# Mutating a minibinder against an archaeal DUF504 protein

Our starting design was an 86-residue minibinder that laid its first strand alongside a strand near the end of its target, a DUF504 domain-containing protein from a Candidatus Woesearchaeota archaeon. The structures were all computed, and every effect on binding came from a calculation rather than an experiment.

The target: MIFIKDYLNKIRWDDRMKPEEYTLTYLDRNKEEKEVPYLEIKEIGDDYIRVEKDKNKGFVEIPMHRIRKIKKSGFIVWQRYGTKEI

The starting binder: DNYENEVYLDIVYEEPGFTITPETKEIPKGKNFAILARLGRNETKFLAEDDKYYIRRSGETTFTEISYDEFAALVREAMDAVKAAQ

Along the paired strands, binder Val7, Leu9, Ile11 and Tyr13 made backbone hydrogen bonds with target Thr83, Tyr81, Gln79 and Val77, respectively. Binder Asp10 formed a salt bridge with target Arg80, and binder Ile11, Thr21 and Pro22 gathered around target Tyr81. Each trial mutated the best design so far, which we will call the working design.

## Leucine 9 to phenylalanine

We began in the binder's first strand, where Leu9 held target Tyr81 through the backbone. Phenylalanine against the working design was a tie in predicted binding, so leucine stayed. The new ring rested against Tyr81 and the backbone bond survived. Apparently there was room for a larger hydrophobic group, but little reward for it.

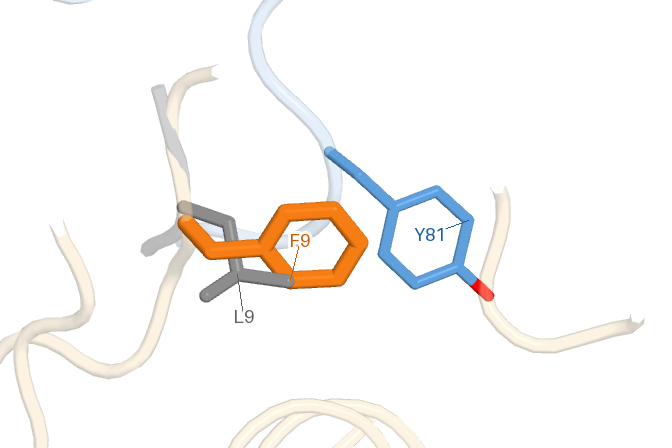
Leucine 9 to phenylalanine beside target Tyr81, with the old side chain gray, the new one orange and the target blue. Each close-up shows one of several predicted models, with close polar atoms joined by dashes; the description keeps to bonds found in a majority of the models.

## Aspartate 10 to leucine

Next door, binder Asp10 lay against target Trp78 and paired its charge with Arg80. Leucine was predicted to reduce affinity, and was dropped. It still touched both residues and reached target Met1, while new contacts appeared elsewhere along the strand. But the salt bridge was gone, and greasy contact probably could not replace an acid beside that arginine.

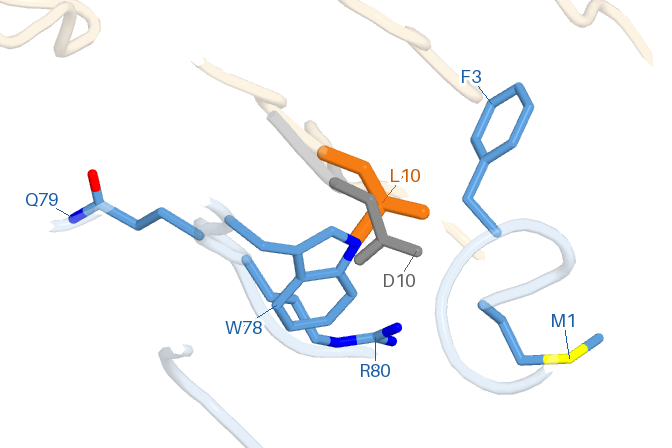
Aspartate 10 to leucine, with target Met1, Phe3, Trp78, Gln79 and Arg80.

## Isoleucine 11 to valine, proline 22 to lysine, valine 82 to isoleucine

These binder positions all bordered target Tyr81. Ile11 and the loop residue Pro22 leaned on it, and Val82 grazed it from the helix; Ile11 also bonded to the backbone of Gln79. The modelled bond with the target was far weaker than in the working design, and the variant could not be placed reliably. Reshaping the tyrosine's surroundings may have been the trouble, though no mutation could be singled out.

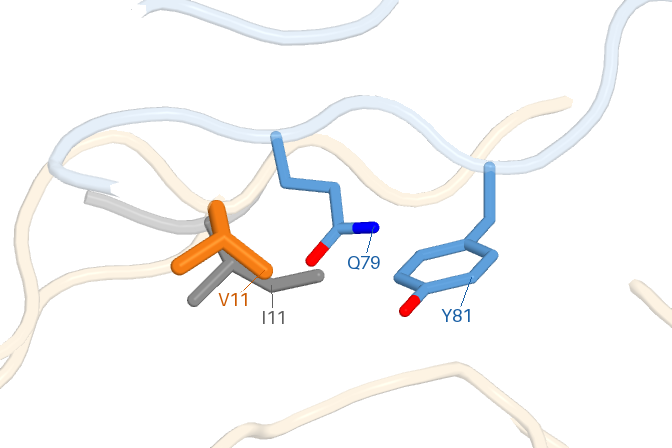
Isoleucine 11 to valine, overlaid on the earlier design's pose, with target Gln79 and Tyr81.

## Aspartate 10 to glutamate, arginine 38 to lysine, lysine 45 to arginine

Here every charge was preserved. Binder Asp10 was the partner of target Arg80, Arg38 in the second strand had no regular contact, and Lys45 in the third brushed target Ile2 and Phe3. The predicted advantage went to the working design, by a wide margin. With no trustworthy pose to inspect, we could say only that keeping the charges had not been enough.

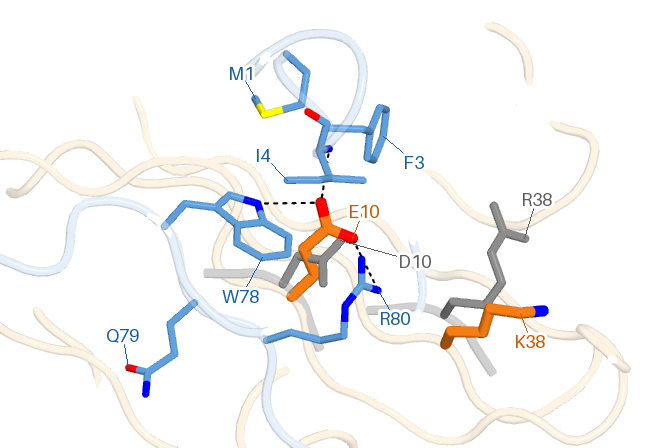
Aspartate 10 to glutamate and arginine 38 to lysine, with target residues including Phe3, Trp78 and Arg80.

## Valine 7 to isoleucine, glutamate 23 to tyrosine, lysine 45 to isoleucine

Binder Val7 made the backbone bond to target Thr83, Glu23 sat in a loop without a lasting contact, and Lys45 skimmed Ile2 and Phe3. Together, the mutations cut predicted affinity sharply. No dependable complex emerged, and the earlier contacts did not explain the loss.

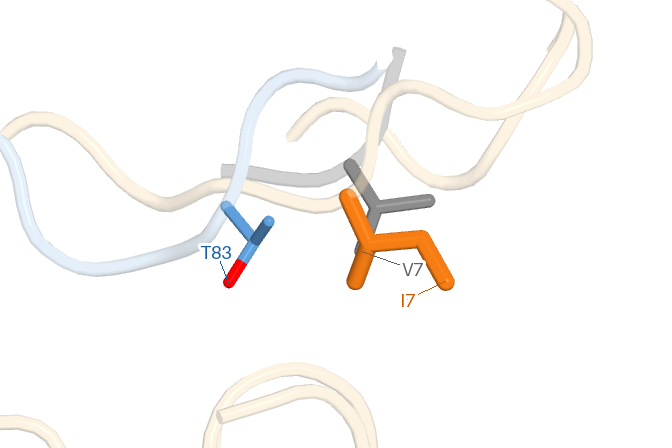
Valine 7 to isoleucine, with target Thr83.

## Proline 16 to alanine

Binder Pro16, in the loop after the first strand, made only glancing contact with target Phe75. With alanine, the computed bond was stronger, and this became the working design. Alanine had no consistent target contact, so the contacts offered no explanation. Perhaps removing proline's ring let the loop settle more comfortably.

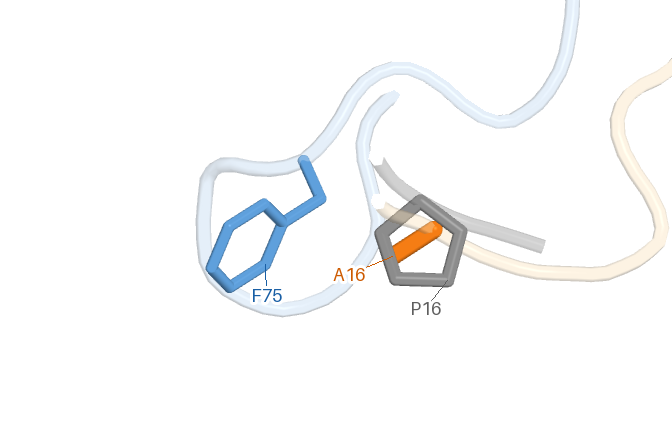
Proline 16 to alanine, with target Phe75.

## Tyrosine 8 to asparagine, isoleucine 11 to valine, glutamate 43 to arginine

Binder Tyr8 covered target Arg80 and Gly82, Ile11 engaged Gln79 and Tyr81, and Glu43 in the third strand just reached Ile2. In predicted binding, the working design came out far ahead. The variant had no reliable pose. Shrinking two interface side chains could have cost packing, but the charge reversal might also have mattered.

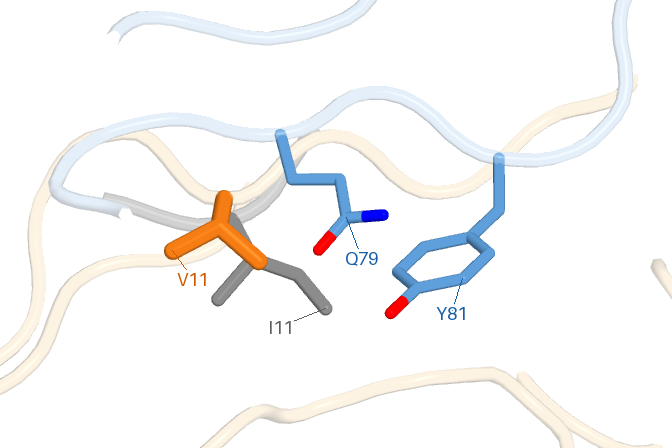
Isoleucine 11 to valine, laid onto the earlier design's pose, with target Gln79 and Tyr81.

## Tyrosine 13 to phenylalanine

At the end of the binder's first strand, Tyr13 rested on target Ile76 and Val77 and bonded to the latter's backbone. Removing its hydroxyl lowered predicted affinity, so tyrosine stayed. Phenylalanine kept all those contacts, and binder Gln86 even gained a hydrogen bond to the backbone of target Thr83. The hydroxyl seemed to matter for a reason the contacts did not reveal.

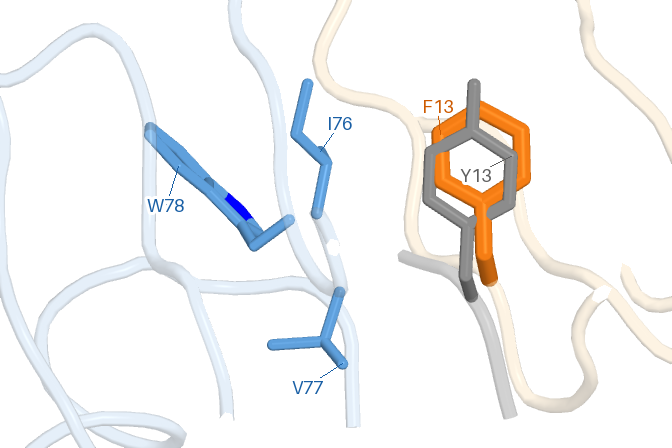
Tyrosine 13 to phenylalanine, with target Ile76, Val77 and Trp78.

## Aspartate 10 to glutamate, glutamate 14 to methionine, leucine 36 to histidine

Binder Asp10 met target Trp78 and Arg80, the loop residue Glu14 grazed target Lys10, and Leu36 in the second strand sat on Phe3. The modelled bond was about as strong as in the working design, which we kept.

Glu10 lost the salt bridge but stayed on Trp78, reached Phe3 and hydrogen-bonded to the backbone of target Ile4. His36 still met Phe3, while Met14 made no steady contact. So the salt bridge could be given up in this combination, possibly because the longer acid found another polar partner, which leucine's side chain could not do.

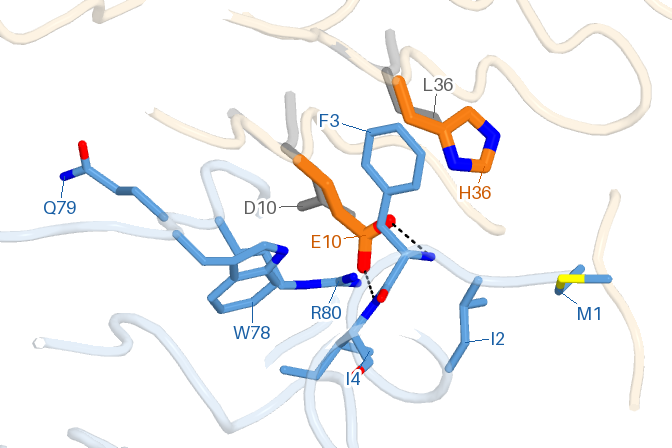
Aspartate 10 to glutamate and leucine 36 to histidine, with target residues including Phe3, Ile4, Trp78 and Arg80.

## Leucine 36 to isoleucine

This mutation simply moved the branch in binder Leu36, which lay on target Phe3. Predicted binding favored the working design. Isoleucine lost Phe3 and only brushed target Met1. Binder Lys45 picked up Met1, but binder Val12 lost target Tyr7. Branching next to the backbone probably suited this spot less well than leucine or histidine, which both branch farther out and both reached Phe3.

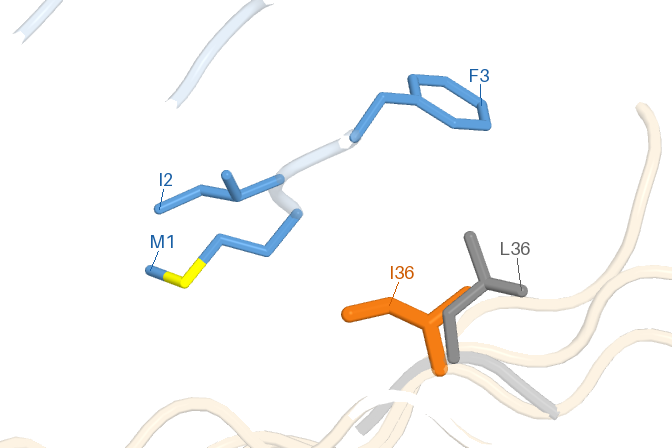
Leucine 36 to isoleucine, with target Met1, Ile2 and Phe3.

## Glutamate 43 to leucine

Binder Glu43 sat at the fringe of the interface, just touching target Ile2. Leucine was neutral for predicted affinity and was not kept. It found no regular target contact, so the added hydrophobic surface presumably went unused.

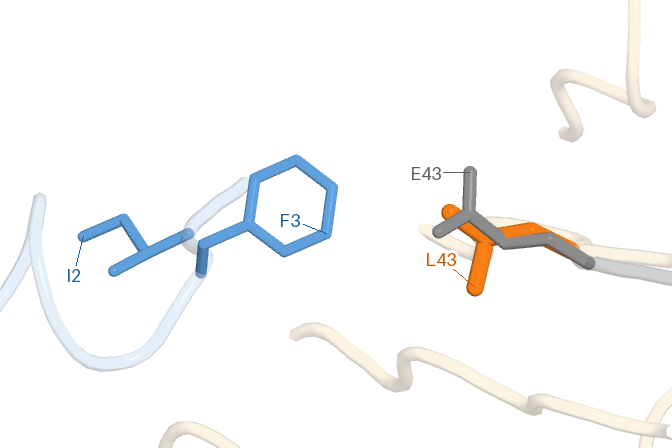
Glutamate 43 to leucine, with target Ile2 and Phe3.

## Leucine 9 to lysine, aspartate 10 to tyrosine, tyrosine 13 to phenylalanine

All three lay in the binder's pairing strand, with Leu9 opposite target Tyr81, Asp10 on Trp78 and Arg80, and Tyr13 on Ile76 and Val77. The computed bond was much weaker than in the working design, and no convincing pose was found. Phe13 had already been unfavorable alone. Losing the acid and putting a charge at position 9 may have compounded that.

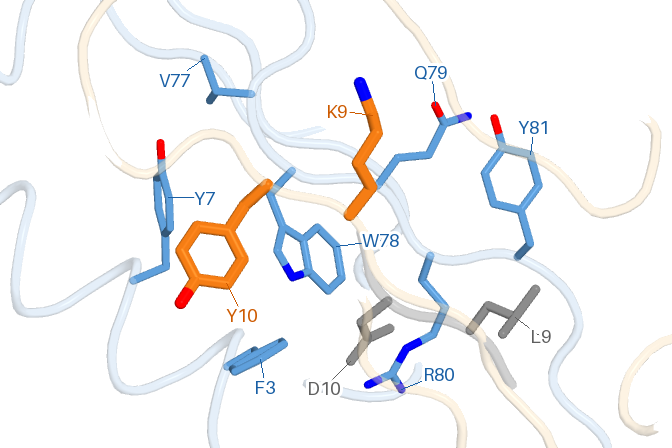
Leucine 9 to lysine and aspartate 10 to tyrosine, overlaid on the earlier design's pose, with target residues including Trp78, Arg80 and Tyr81.

## Asparagine 5 to serine, tyrosine 8 to lysine, glutamate 43 to arginine

Binder Asn5, in a loop, skimmed target Lys84 and Glu85. Tyr8 lay over Arg80 and Gly82, and Glu43 was at the edge of Ile2. The working design had a large predicted advantage, and the variant's placement was uncertain. Lysine near target Arg80 might have been repelled. However, both variants that replaced Tyr8 also carried Arg43, so those effects could not be separated.

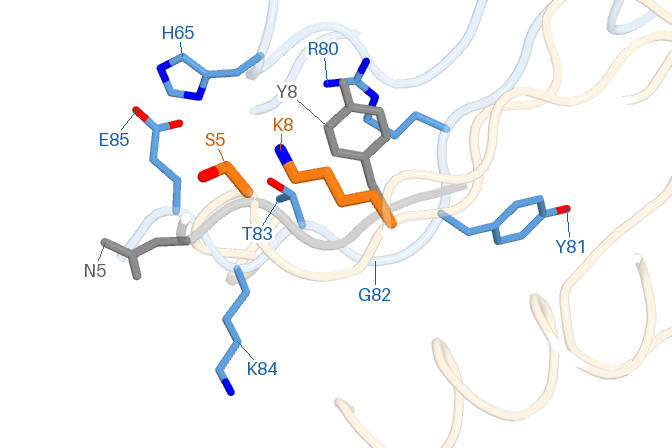
Tyrosine 8 to lysine and asparagine 5 to serine, overlaid on the earlier design's pose, with target residues including Arg80, Gly82, Lys84 and Glu85.

## Leucine 9 to aspartate, glutamate 14 to lysine, alanine 85 to valine

Binder Leu9 paired with target Tyr81, Glu14 lightly touched Lys10, and Ala85 in the helix made a backbone hydrogen bond to Lys84. This set greatly reduced predicted affinity and left no credible pose. Aspartate is a poor strand former, and position 9 may need a hydrophobic residue, but the other mutations could have shared the blame.

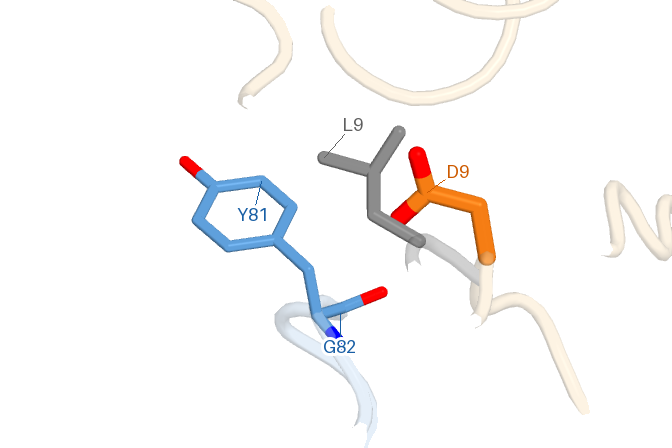
Leucine 9 to aspartate, with target Tyr81 and Gly82.

## Lysine 45 to glutamate

In the working design as it now stood, binder Lys45 pressed against target Ile2 and Phe3. With the charge reversed, the modelled bond was stronger, and we carried glutamate forward. Glu45 had no lasting target contact itself, but binder Val12 gained target Ile2 and binder Ala16 met Phe75. Withdrawing a long, positive side chain from that hydrophobic patch may have let the partners seat better.

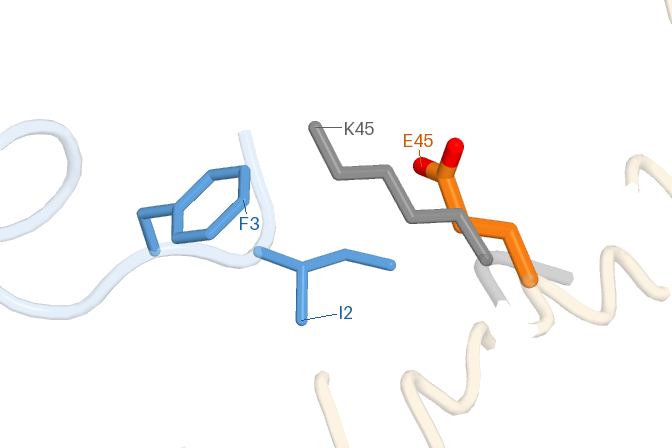
Lysine 45 to glutamate, with target Ile2 and Phe3.

## Isoleucine 11 to glutamine, alanine 16 to leucine, isoleucine 35 to leucine

Binder Ile11 bonded to target Gln79 and leaned on Tyr81, Ala16 touched Phe75, and Ile35 in the second strand grazed Ile2. The predicted advantage lay with the working design.

Both leucines kept their predecessors' contacts. Gln11 added contacts with Gln79, including a hydrogen bond, but left Tyr81, as did binder Thr21. Binder Val82 and Gln86 moved onto that tyrosine, and Thr19 onto target Ile76. Losing isoleucine's hydrophobic support for Tyr81 was a plausible cause, though it was not tested alone.

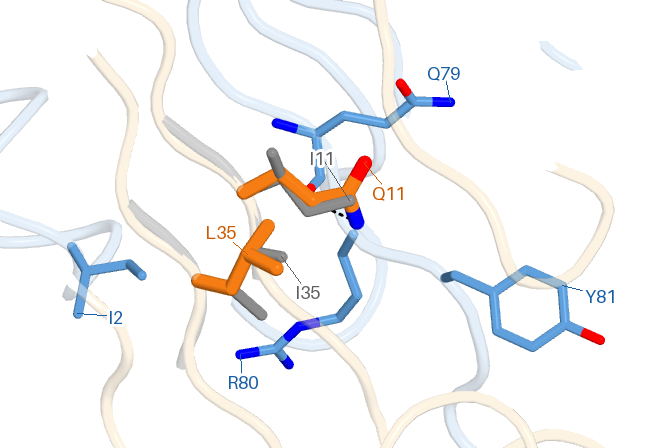
Isoleucine 11 to glutamine and isoleucine 35 to leucine, with target Ile2, Gln79, Arg80 and Tyr81.

## Leucine 9 to isoleucine, valine 12 to leucine, threonine 21 to serine

Binder Leu9 held the backbone of target Tyr81, Val12 touched Ile2 and Tyr7, and Thr21 met Tyr81 from its loop. The combination enhanced predicted affinity and became the working design.

Ile9 added side-chain contact with Tyr81, Ser21 stayed on that residue, and Leu12 extended to Trp78 while keeping its earlier partners. Fuller hydrophobic packing was a likely reason, although no single mutation could take the credit. Phe9, after all, had also reached Tyr81 without a gain.

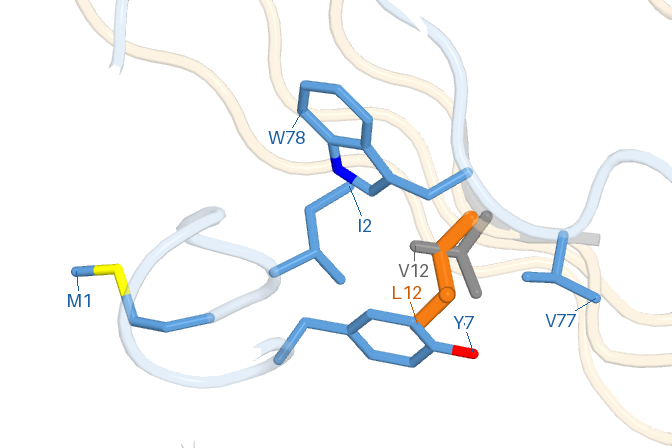
Valine 12 to leucine, with target Met1, Ile2, Tyr7, Val77 and Trp78.

## The resulting design

The best design overall was this: DNYENEVYIDILYEEAGFTISPETKEIPKGKNFAILARLGRNETEFLAEDDKYYIRRSGETTFTEISYDEFAALVREAMDAVKAAQ

It carried Ile9, Leu12, Ala16, Ser21 and Glu45. Its interface was modelled with confidence, and its predicted binding was far better than at the start.

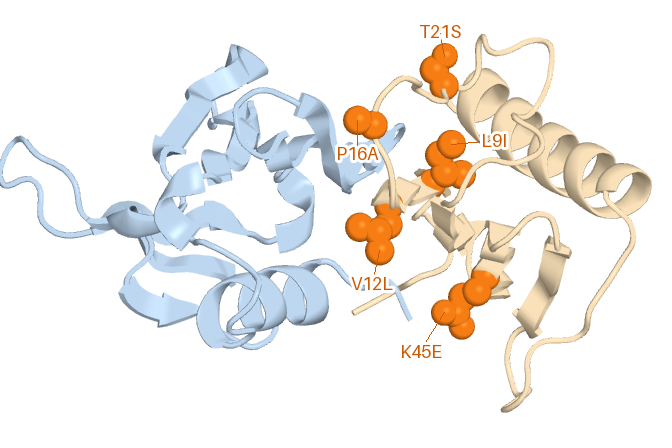
The whole final complex, with the target pale blue, the binder pale orange and the side chains that differ from the start as orange spheres.

## What this target wants from a binder

The predictions favored a binder strand paired with target Val77 through Thr83 by the backbones of positions 7, 9, 11 and 13. Around target Tyr81, they favored hydrophobic residues at binder positions 9 and 11, supported by Ser21, Pro22 and Val82. Beside target Arg80, the best design kept Tyr8 and an acidic Asp10, and against Ile76 and Val77, tyrosine was preferred to phenylalanine at position 13.

The hydrophobic patch of target Ile2, Phe3, Tyr7 and Trp78 was served by binder Leu12 and Leu36. At the margins, alanine was favored over proline at position 16, and glutamate over lysine at 45.

The clearest things to avoid were leucine at binder position 10, phenylalanine at 13 and isoleucine at 36, each predicted to weaken binding on its own. Charges at position 9, replacements for Tyr8 or Ile11, and arginine at 43 also looked risky, though they were only tried alongside other mutations.